Interviewer: The target is a FeoA-like domain protein from Eubacteriales, of a family linked to ferrous iron transport. The binder is an antibody Fv, numbered sequentially along each chain.

Target: MADTLDTLPAGRWAAIRAVTHSQRQRLLELGFIPGTIVRAVQISPLGDPVAYEVLDAVIALRRCDARCIHITAL

Starting binder: VH: EVQLVQSGAEVKKPGESLKISCQAFGYTFTHYKMEWIRQMPGQGLEWIGLIYPGPSHTNYNENFKGQATLSADKSSSTAYLQWSSLKASDTAMYFCARPPLPESPYDDDDYWGQGTMVTVSS VL: DVVMTQTPLSLPVTPGEPASISCTSGQSLLNEFGNTLLHWYLQKPGQSPKLLIYKVSNRASGVPDRFSGSGSGTDFTLKISRVEAEDVGVYFCSQILKKPRTFGQGTKLEIK

Predicted complex (target, then binder):
Amino acid sequence: MADTLDTLPAGRWAAIRAVTHSQRQRLLELGFIPGTIVRAVQISPLGDPVAYEVLDAVIALRRCDARCIHITAL
Amino acid sequence: EVQLVQSGAEVKKPGESLKISCQAFGYTFTHYKMEWIRQMPGQGLEWIGLIYPGPSHTNYNENFKGQATLSADKSSSTAYLQWSSLKASDTAMYFCARPPLPESPYDDDDYWGQGTMVTVSS
Amino acid sequence: DVVMTQTPLSLPVTPGEPASISCTSGQSLLNEFGNTLLHWYLQKPGQSPKLLIYKVSNRASGVPDRFSGSGSGTDFTLKISRVEAEDVGVYFCSQILKKPRTFGQGTKLEIK
């Protein structure tokens, strides 16, 4: 079962478990912080990128970046 | 400065219900989970459950399902523990806590409320 | 539930002497990110528990270096190299890998 942010359906919440991306520091600075929550808000018409609500901001990520963010669906 | 401030001690009779509060200061309440843990007199610690206040998502220790209810008021940054039909064996110190986040580079400590003593006796 | 077993449950110590507390988990506490999710807490008399050691061996902020943690697999140890009067209290190990979060029974450290 996939436990990464790119698998989170629109409208659903998750708790972030870890960020294993090569640009981890940049994702942390954008607000993707382990132990906090995230919600998938909107999928672009072409299916990529996806908008995420994180720390009260909306950040678009491509699925390739989102799959490096490990989650627990809520 | 992160601080969790709990409501005052309570004395209850068997069969009564309980509602205690935990108000959070010094961080954004809706971004982090909160746990509830109790400690019976002279004994160890029991995890009751957790809530993510933002989405109102809860998880309970199976031993307390049907007895404990966790909730949160986002506007006052306050979490609540409710307990139905108290028994004398529910006499304990009840704590709220924001647990450590082991995969976070920013959080290497935890935060506990001061505890709420609940005494259930006839 | 992951059972956490501590020994000893009572630990009288002469000031200045070392102390050691053992904690055994019913299963491995290693997560998929390479961290072993075993924590130690100290509850001083009349206080809430406070984090002492996280992830087996890392001291929490403000914890003196006379406290150290070690272990692997399912067997863990907390050591105090020289016990001081302020170290009195109940020590708990805890796992946060699996829900419900579980704690050892506690080790009451006293000055004798």

Where is the site?

Designer: It spans strands, loops and a helix. Binder residues carry H: for heavy or L: for light, and target residues have no prefix. CDR-H1 lies against T36 and L55, CDR-H2 against W13, A15, I37 and L74, CDR-H3 against R17, L28 and I33 to G35, and CDR-L1 around R17. Every structure here, and every judgement that binding rises, falls or holds, is computed rather than measured.

Interviewer: Each trial is compared with the parent, the best design so far. Is complex formation favoured or disfavoured by H:Y32->G with H:S104->D?

Designer: Neither, as predicted. H:G32 gives up the tyrosine's packing on T36 and only grazes G35, while H:D104 keeps P34 and adds a salt bridge to R24. Nearby, H:H31 gains D56, but H:P105 loses L28 and H:Y106 loses I33. Gains and losses may cancel, and the parent stays.

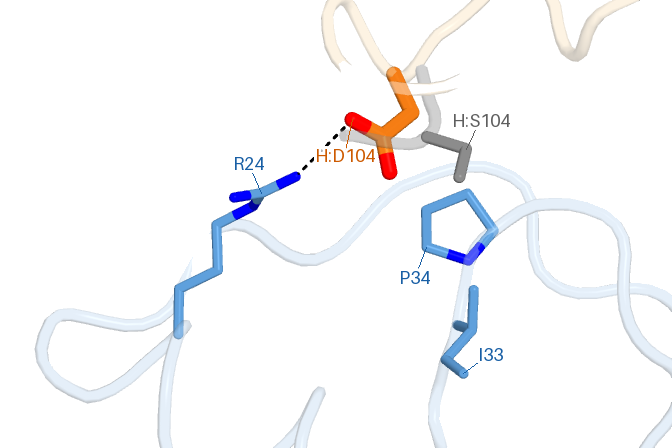
H:S104->D beside R24, I33 and P34, with the old side chain gray, the new one orange and target residues blue. Throughout, dashed lines are the polar contacts of just the one model drawn; a bond that most other predictions lack is treated as absent in the text.

Interviewer: Assume H:Y52->G were introduced. Is binding predicted to drop?

Designer: Yes, it is predicted to drop sharply. The tyrosine in CDR-H2 covers A15, I37 and L74, and the variant has no reliable docked position. Glycine probably leaves that hydrophobic patch bare.

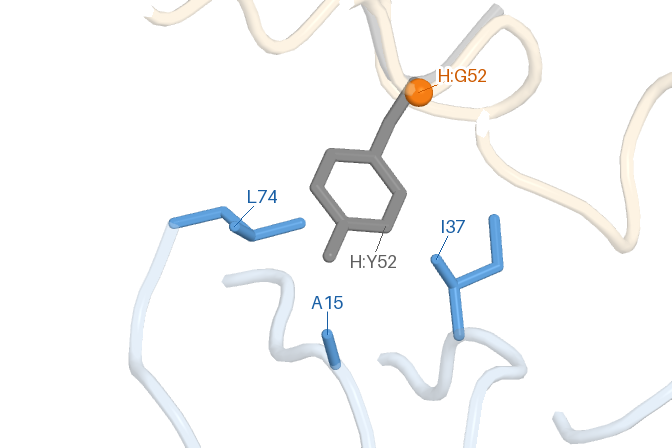
H:Y52->G on the parent's pose, with A15, I37 and L74.

Interviewer: Would the H:E103->V variant bind better or worse than the parent?

Designer: Far worse, by prediction. The CDR-H3 glutamate rests against R17 and P34, and with valine no convincing complex emerges. An acid may suit this arginine-bearing surface, although the parent shows no salt bridge from this position.

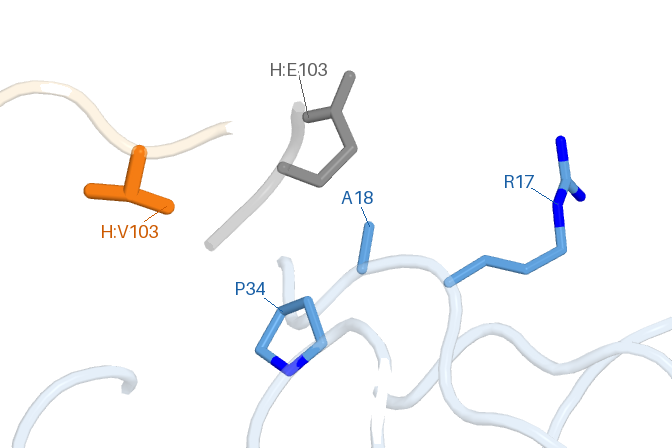
H:E103->V on the parent's pose, with R17, A18 and P34.

Interviewer: Would you expect H:Y52->F with L:E32->G to help the binder engage?

Designer: No, they should hinder it severely. Phenylalanine keeps the ring that meets A15, I37 and L74 but lacks the hydroxyl, while glycine removes the CDR-L1 salt bridge to R17. The pose becomes uncertain. I suspect the lost charge, but the substitutions are not separated.

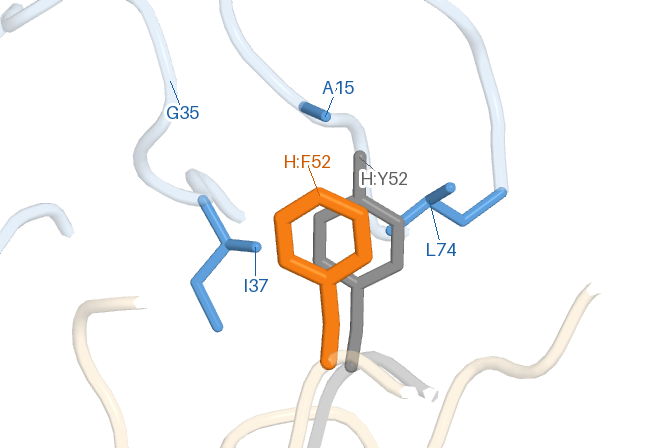
H:Y52->F on the parent's pose, with A15, G35, I37 and L74.

Interviewer: If H:H57->Y were made, would binding suffer?

Designer: No, it is predicted to hold steady. Histidine and tyrosine both lie against L74, the target's last residue, so either ring seems adequate. The parent keeps histidine.

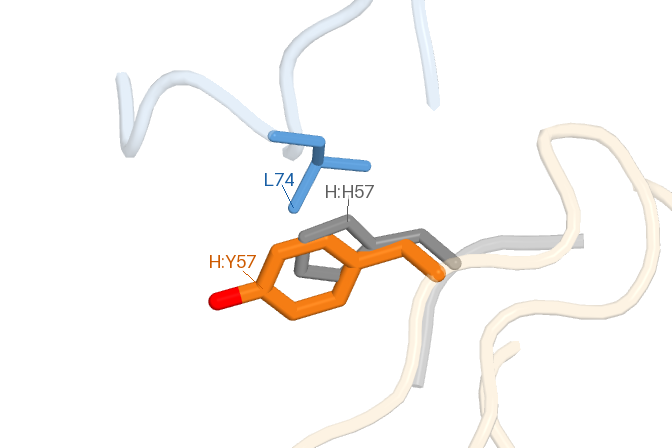
H:H57->Y beside L74.

Interviewer: Do L:E32->Y and L:F33->W together favour or disfavour the complex?

Designer: They strongly disfavour it in the prediction. In the parent, L:E32 pairs with R17, and L:F33 nestles against R17, A18, T20 and H70. The variant cannot be placed with confidence. Tyrosine lacks the charge and tryptophan may crowd its neighbours, so either could be responsible.

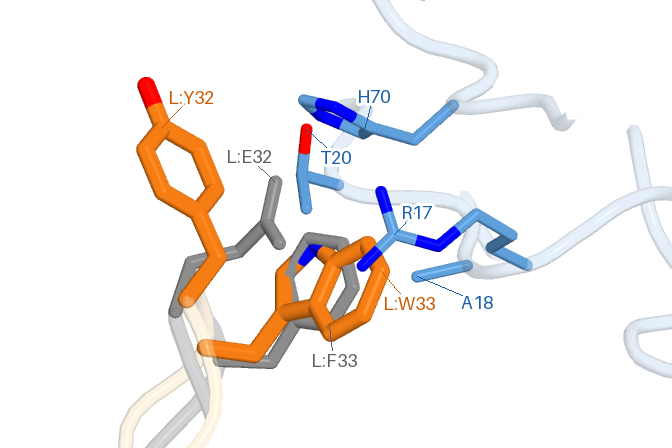
L:E32->Y and L:F33->W on the parent's pose, with R17, A18, T20 and H70.

Interviewer: Suppose we introduce H:Y32->W. Is binding predicted to fall?

Designer: No, it is predicted to stay level. The larger CDR-H1 ring keeps T36 and reaches L55. In CDR-H3, H:E103 bridges to R24, H:S104 meets I33 and H:P105 meets E29, while H:Y106 loses I33. The contacts do not explain why these additions bring no benefit, and the substitution is left behind.

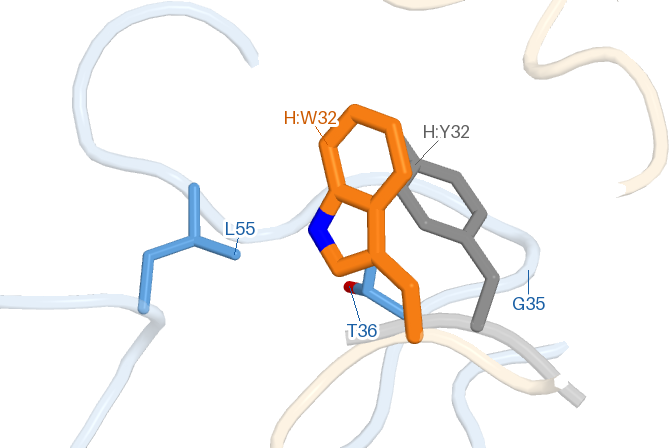
H:Y32->W beside G35, T36 and L55.

Interviewer: Would H:E103->R bind better or worse than the parent?

Designer: Much worse, in the model. The glutamate's place against R17 and P34 goes to a long, positive side chain, and no dependable pose remains. Repulsion from R17 or R24 is plausible, but neutral valine also fares badly, so losing the acid may be enough.

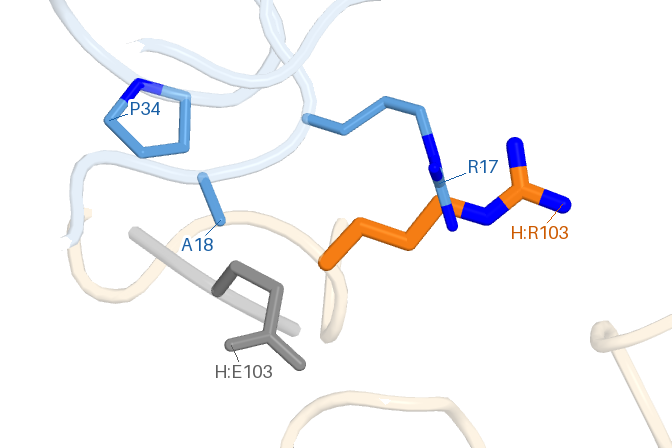
H:E103->R on the parent's pose, with R17, A18 and P34.

Interviewer: Would you expect H:G54->K with H:P105->E to help?

Designer: Yes, they should help. Glycine only brushes I37, whereas H:K54 lays its hydrocarbon stem along W13 and I37 and forms salt bridges with E53 and D56. H:E105 trades proline's packing on L28 for a salt bridge to R24, and H:H31 gains D56. Both new charges find partners, so neither gets sole credit. This becomes the parent.

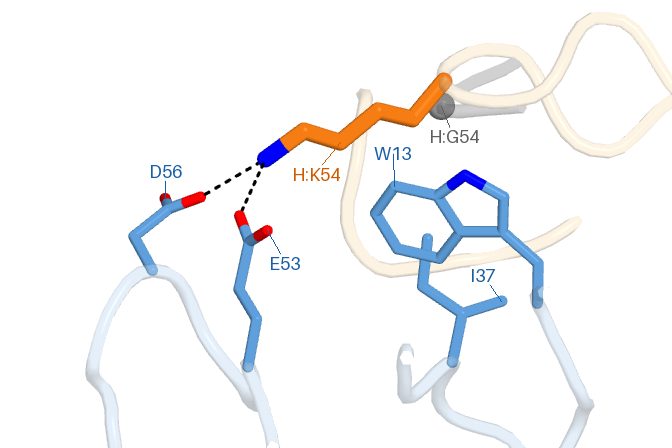
H:G54->K beside W13, I37, E53 and D56.

Interviewer: If H:H31->F were made, would binding suffer?

Designer: No, it is expected to hold. Phenylalanine preserves the packing on L55 and D56 but loses histidine's hydrogen bond to D56. That bond seems dispensable, or the more hydrophobic ring compensates. Histidine stays.

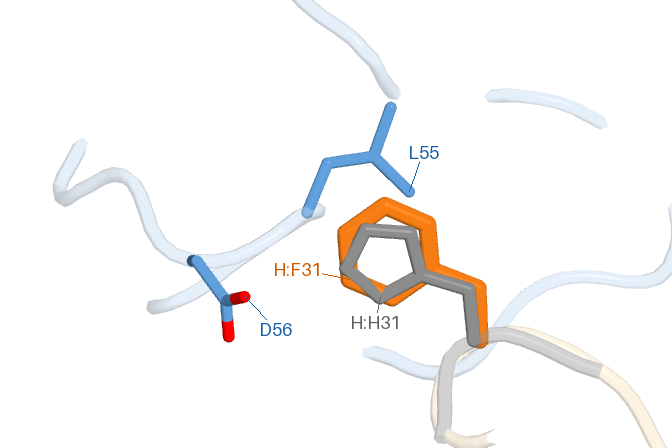
H:H31->F beside L55 and D56.

Interviewer: Is complex formation favoured or disfavoured by H:P55->I with H:E103->D?

Designer: Favoured, the prediction says. Proline touches only W13 in this parent, while isoleucine spreads across W13, I37 and L74. The shorter acid exchanges packing on R17 and P34 for a salt bridge to R24. H:H31 loses its packing on D56, and H:Y32 leaves T36. Fuller hydrophobic cover or the charge pair could explain the gain, and both substitutions carry forward.

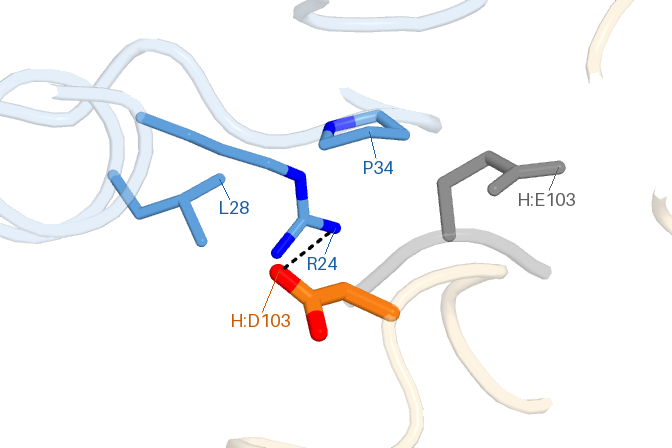
H:E103->D beside R24, L28 and P34, with the old binder laid onto the new pose.

Interviewer: Assume H:D103->E and L:L30->D were introduced. Is a drop in binding predicted?

Designer: No, it is predicted to stay about level. Glutamate rests on P34 without the R24 bridge, and H:P102 loses P34. Neither residue at L:30 makes lasting contact with the target. Either acid seems workable at H:103, which hints that isoleucine contributes to the previous gain. The parent is unchanged.

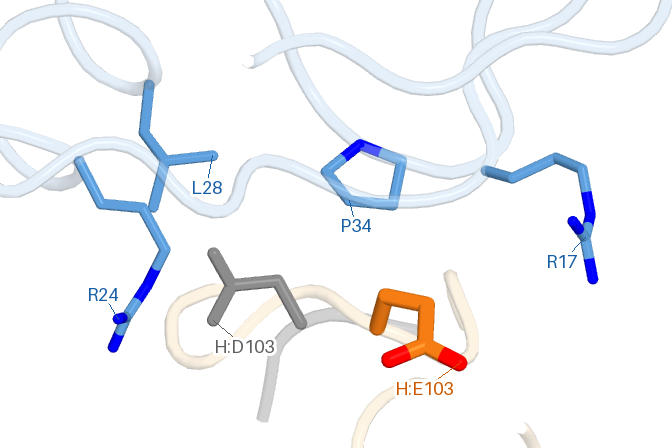
H:D103->E beside R17, R24, L28 and P34.

Interviewer: Would the H:E105->P variant bind better or worse than the parent?

Designer: Better, as modelled. The restored proline gives up the R24 bridge and settles against L28, E29 and I33. H:S104 gains I33, and H:Y106 packs against E29 and hydrogen-bonds to its backbone, though H:P102 loses P34. Proline may shape the loop to fit the helix while H:D103 already serves R24. This also suggests that H:K54 drives the gain in their earlier joint trial. The variant becomes the parent.

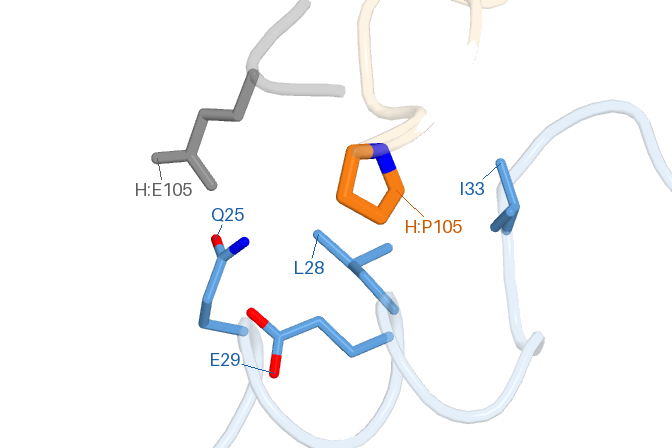
H:E105->P beside Q25, L28, E29 and I33, with the old binder laid onto the new pose.

Interviewer: Would you expect H:Y52->P to help engagement?

Designer: No, it should hinder it greatly. The ring covering I37 and L74 disappears, and the model finds no trustworthy pose. Like glycine, proline probably cannot span the patch, and it may also distort the loop.

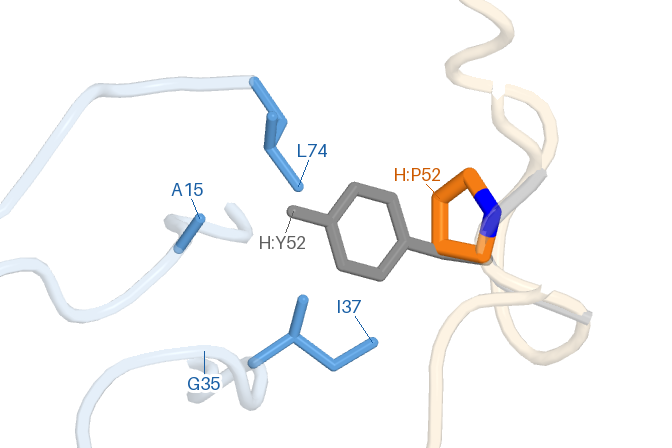
H:Y52->P on the parent's pose, with A15, G35, I37 and L74.

Interviewer: If H:D103->G and H:S104->L were made, would binding suffer?

Designer: Yes, predicted binding suffers badly. Glycine removes the side chain that pairs with R24 and touches P34, while leucine adds bulk where serine meets I33. No clear docking survives. This fits a need for the acid, although leucine may share the blame.

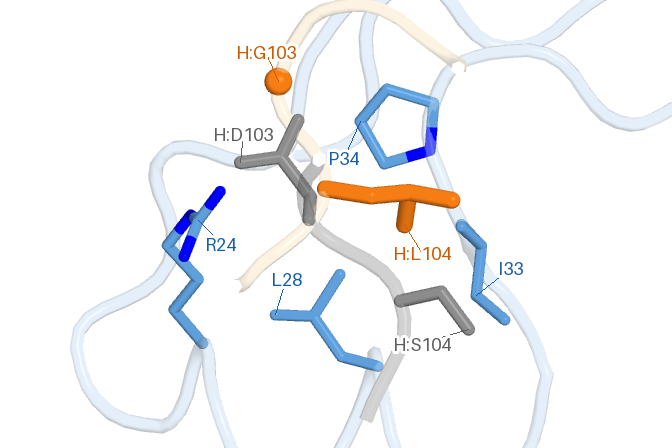
H:D103->G and H:S104->L on the parent's pose, with R24, L28, I33 and P34.

Interviewer: Which design is best overall?

Designer: The one carrying H:G54->K, H:P55->I and H:E103->D, with H:P105 restored. It is predicted to bind far better than the start, with a confidently modelled interface.

Final binder: VH: EVQLVQSGAEVKKPGESLKISCQAFGYTFTHYKMEWIRQMPGQGLEWIGLIYPKISHTNYNENFKGQATLSADKSSSTAYLQWSSLKASDTAMYFCARPPLPDSPYDDDDYWGQGTMVTVSS VL: DVVMTQTPLSLPVTPGEPASISCTSGQSLLNEFGNTLLHWYLQKPGQSPKLLIYKVSNRASGVPDRFSGSGSGTDFTLKISRVEAEDVGVYFCSQILKKPRTFGQGTKLEIK

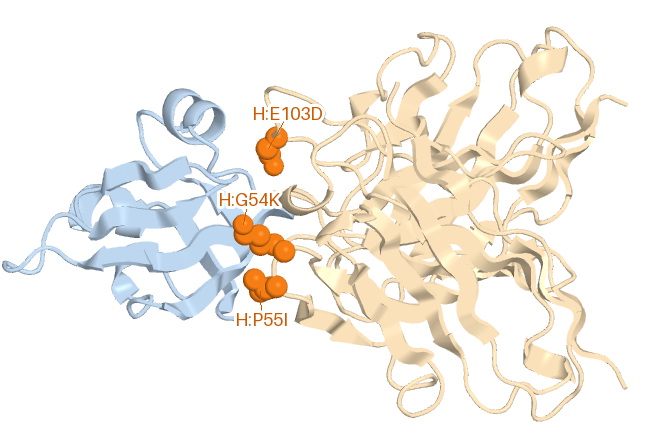
The final complex, with the target pale blue, the binder pale orange and side chains that differ from the start as orange spheres.

Interviewer: What does this target want from a binder?

Designer: The predictions favour hydrophobic cover over W13, I37 and L74, from tyrosine at H:52 and probably isoleucine at H:55, with lysine at H:54 reaching E53 and D56. They favour an acid at H:103 near the arginines, and proline at H:105 against L28, E29 and I33, with H:Y106 alongside. L:E32 and L:F33 look worth keeping around R17, though the evidence comes only from paired substitutions. H:31, H:32 and H:57 tolerate the other rings tried, without gain. The predictions argue against glycine or proline at H:52, against losing the acid at H:103, and against adding a salt bridge at the cost of close packing on the helix.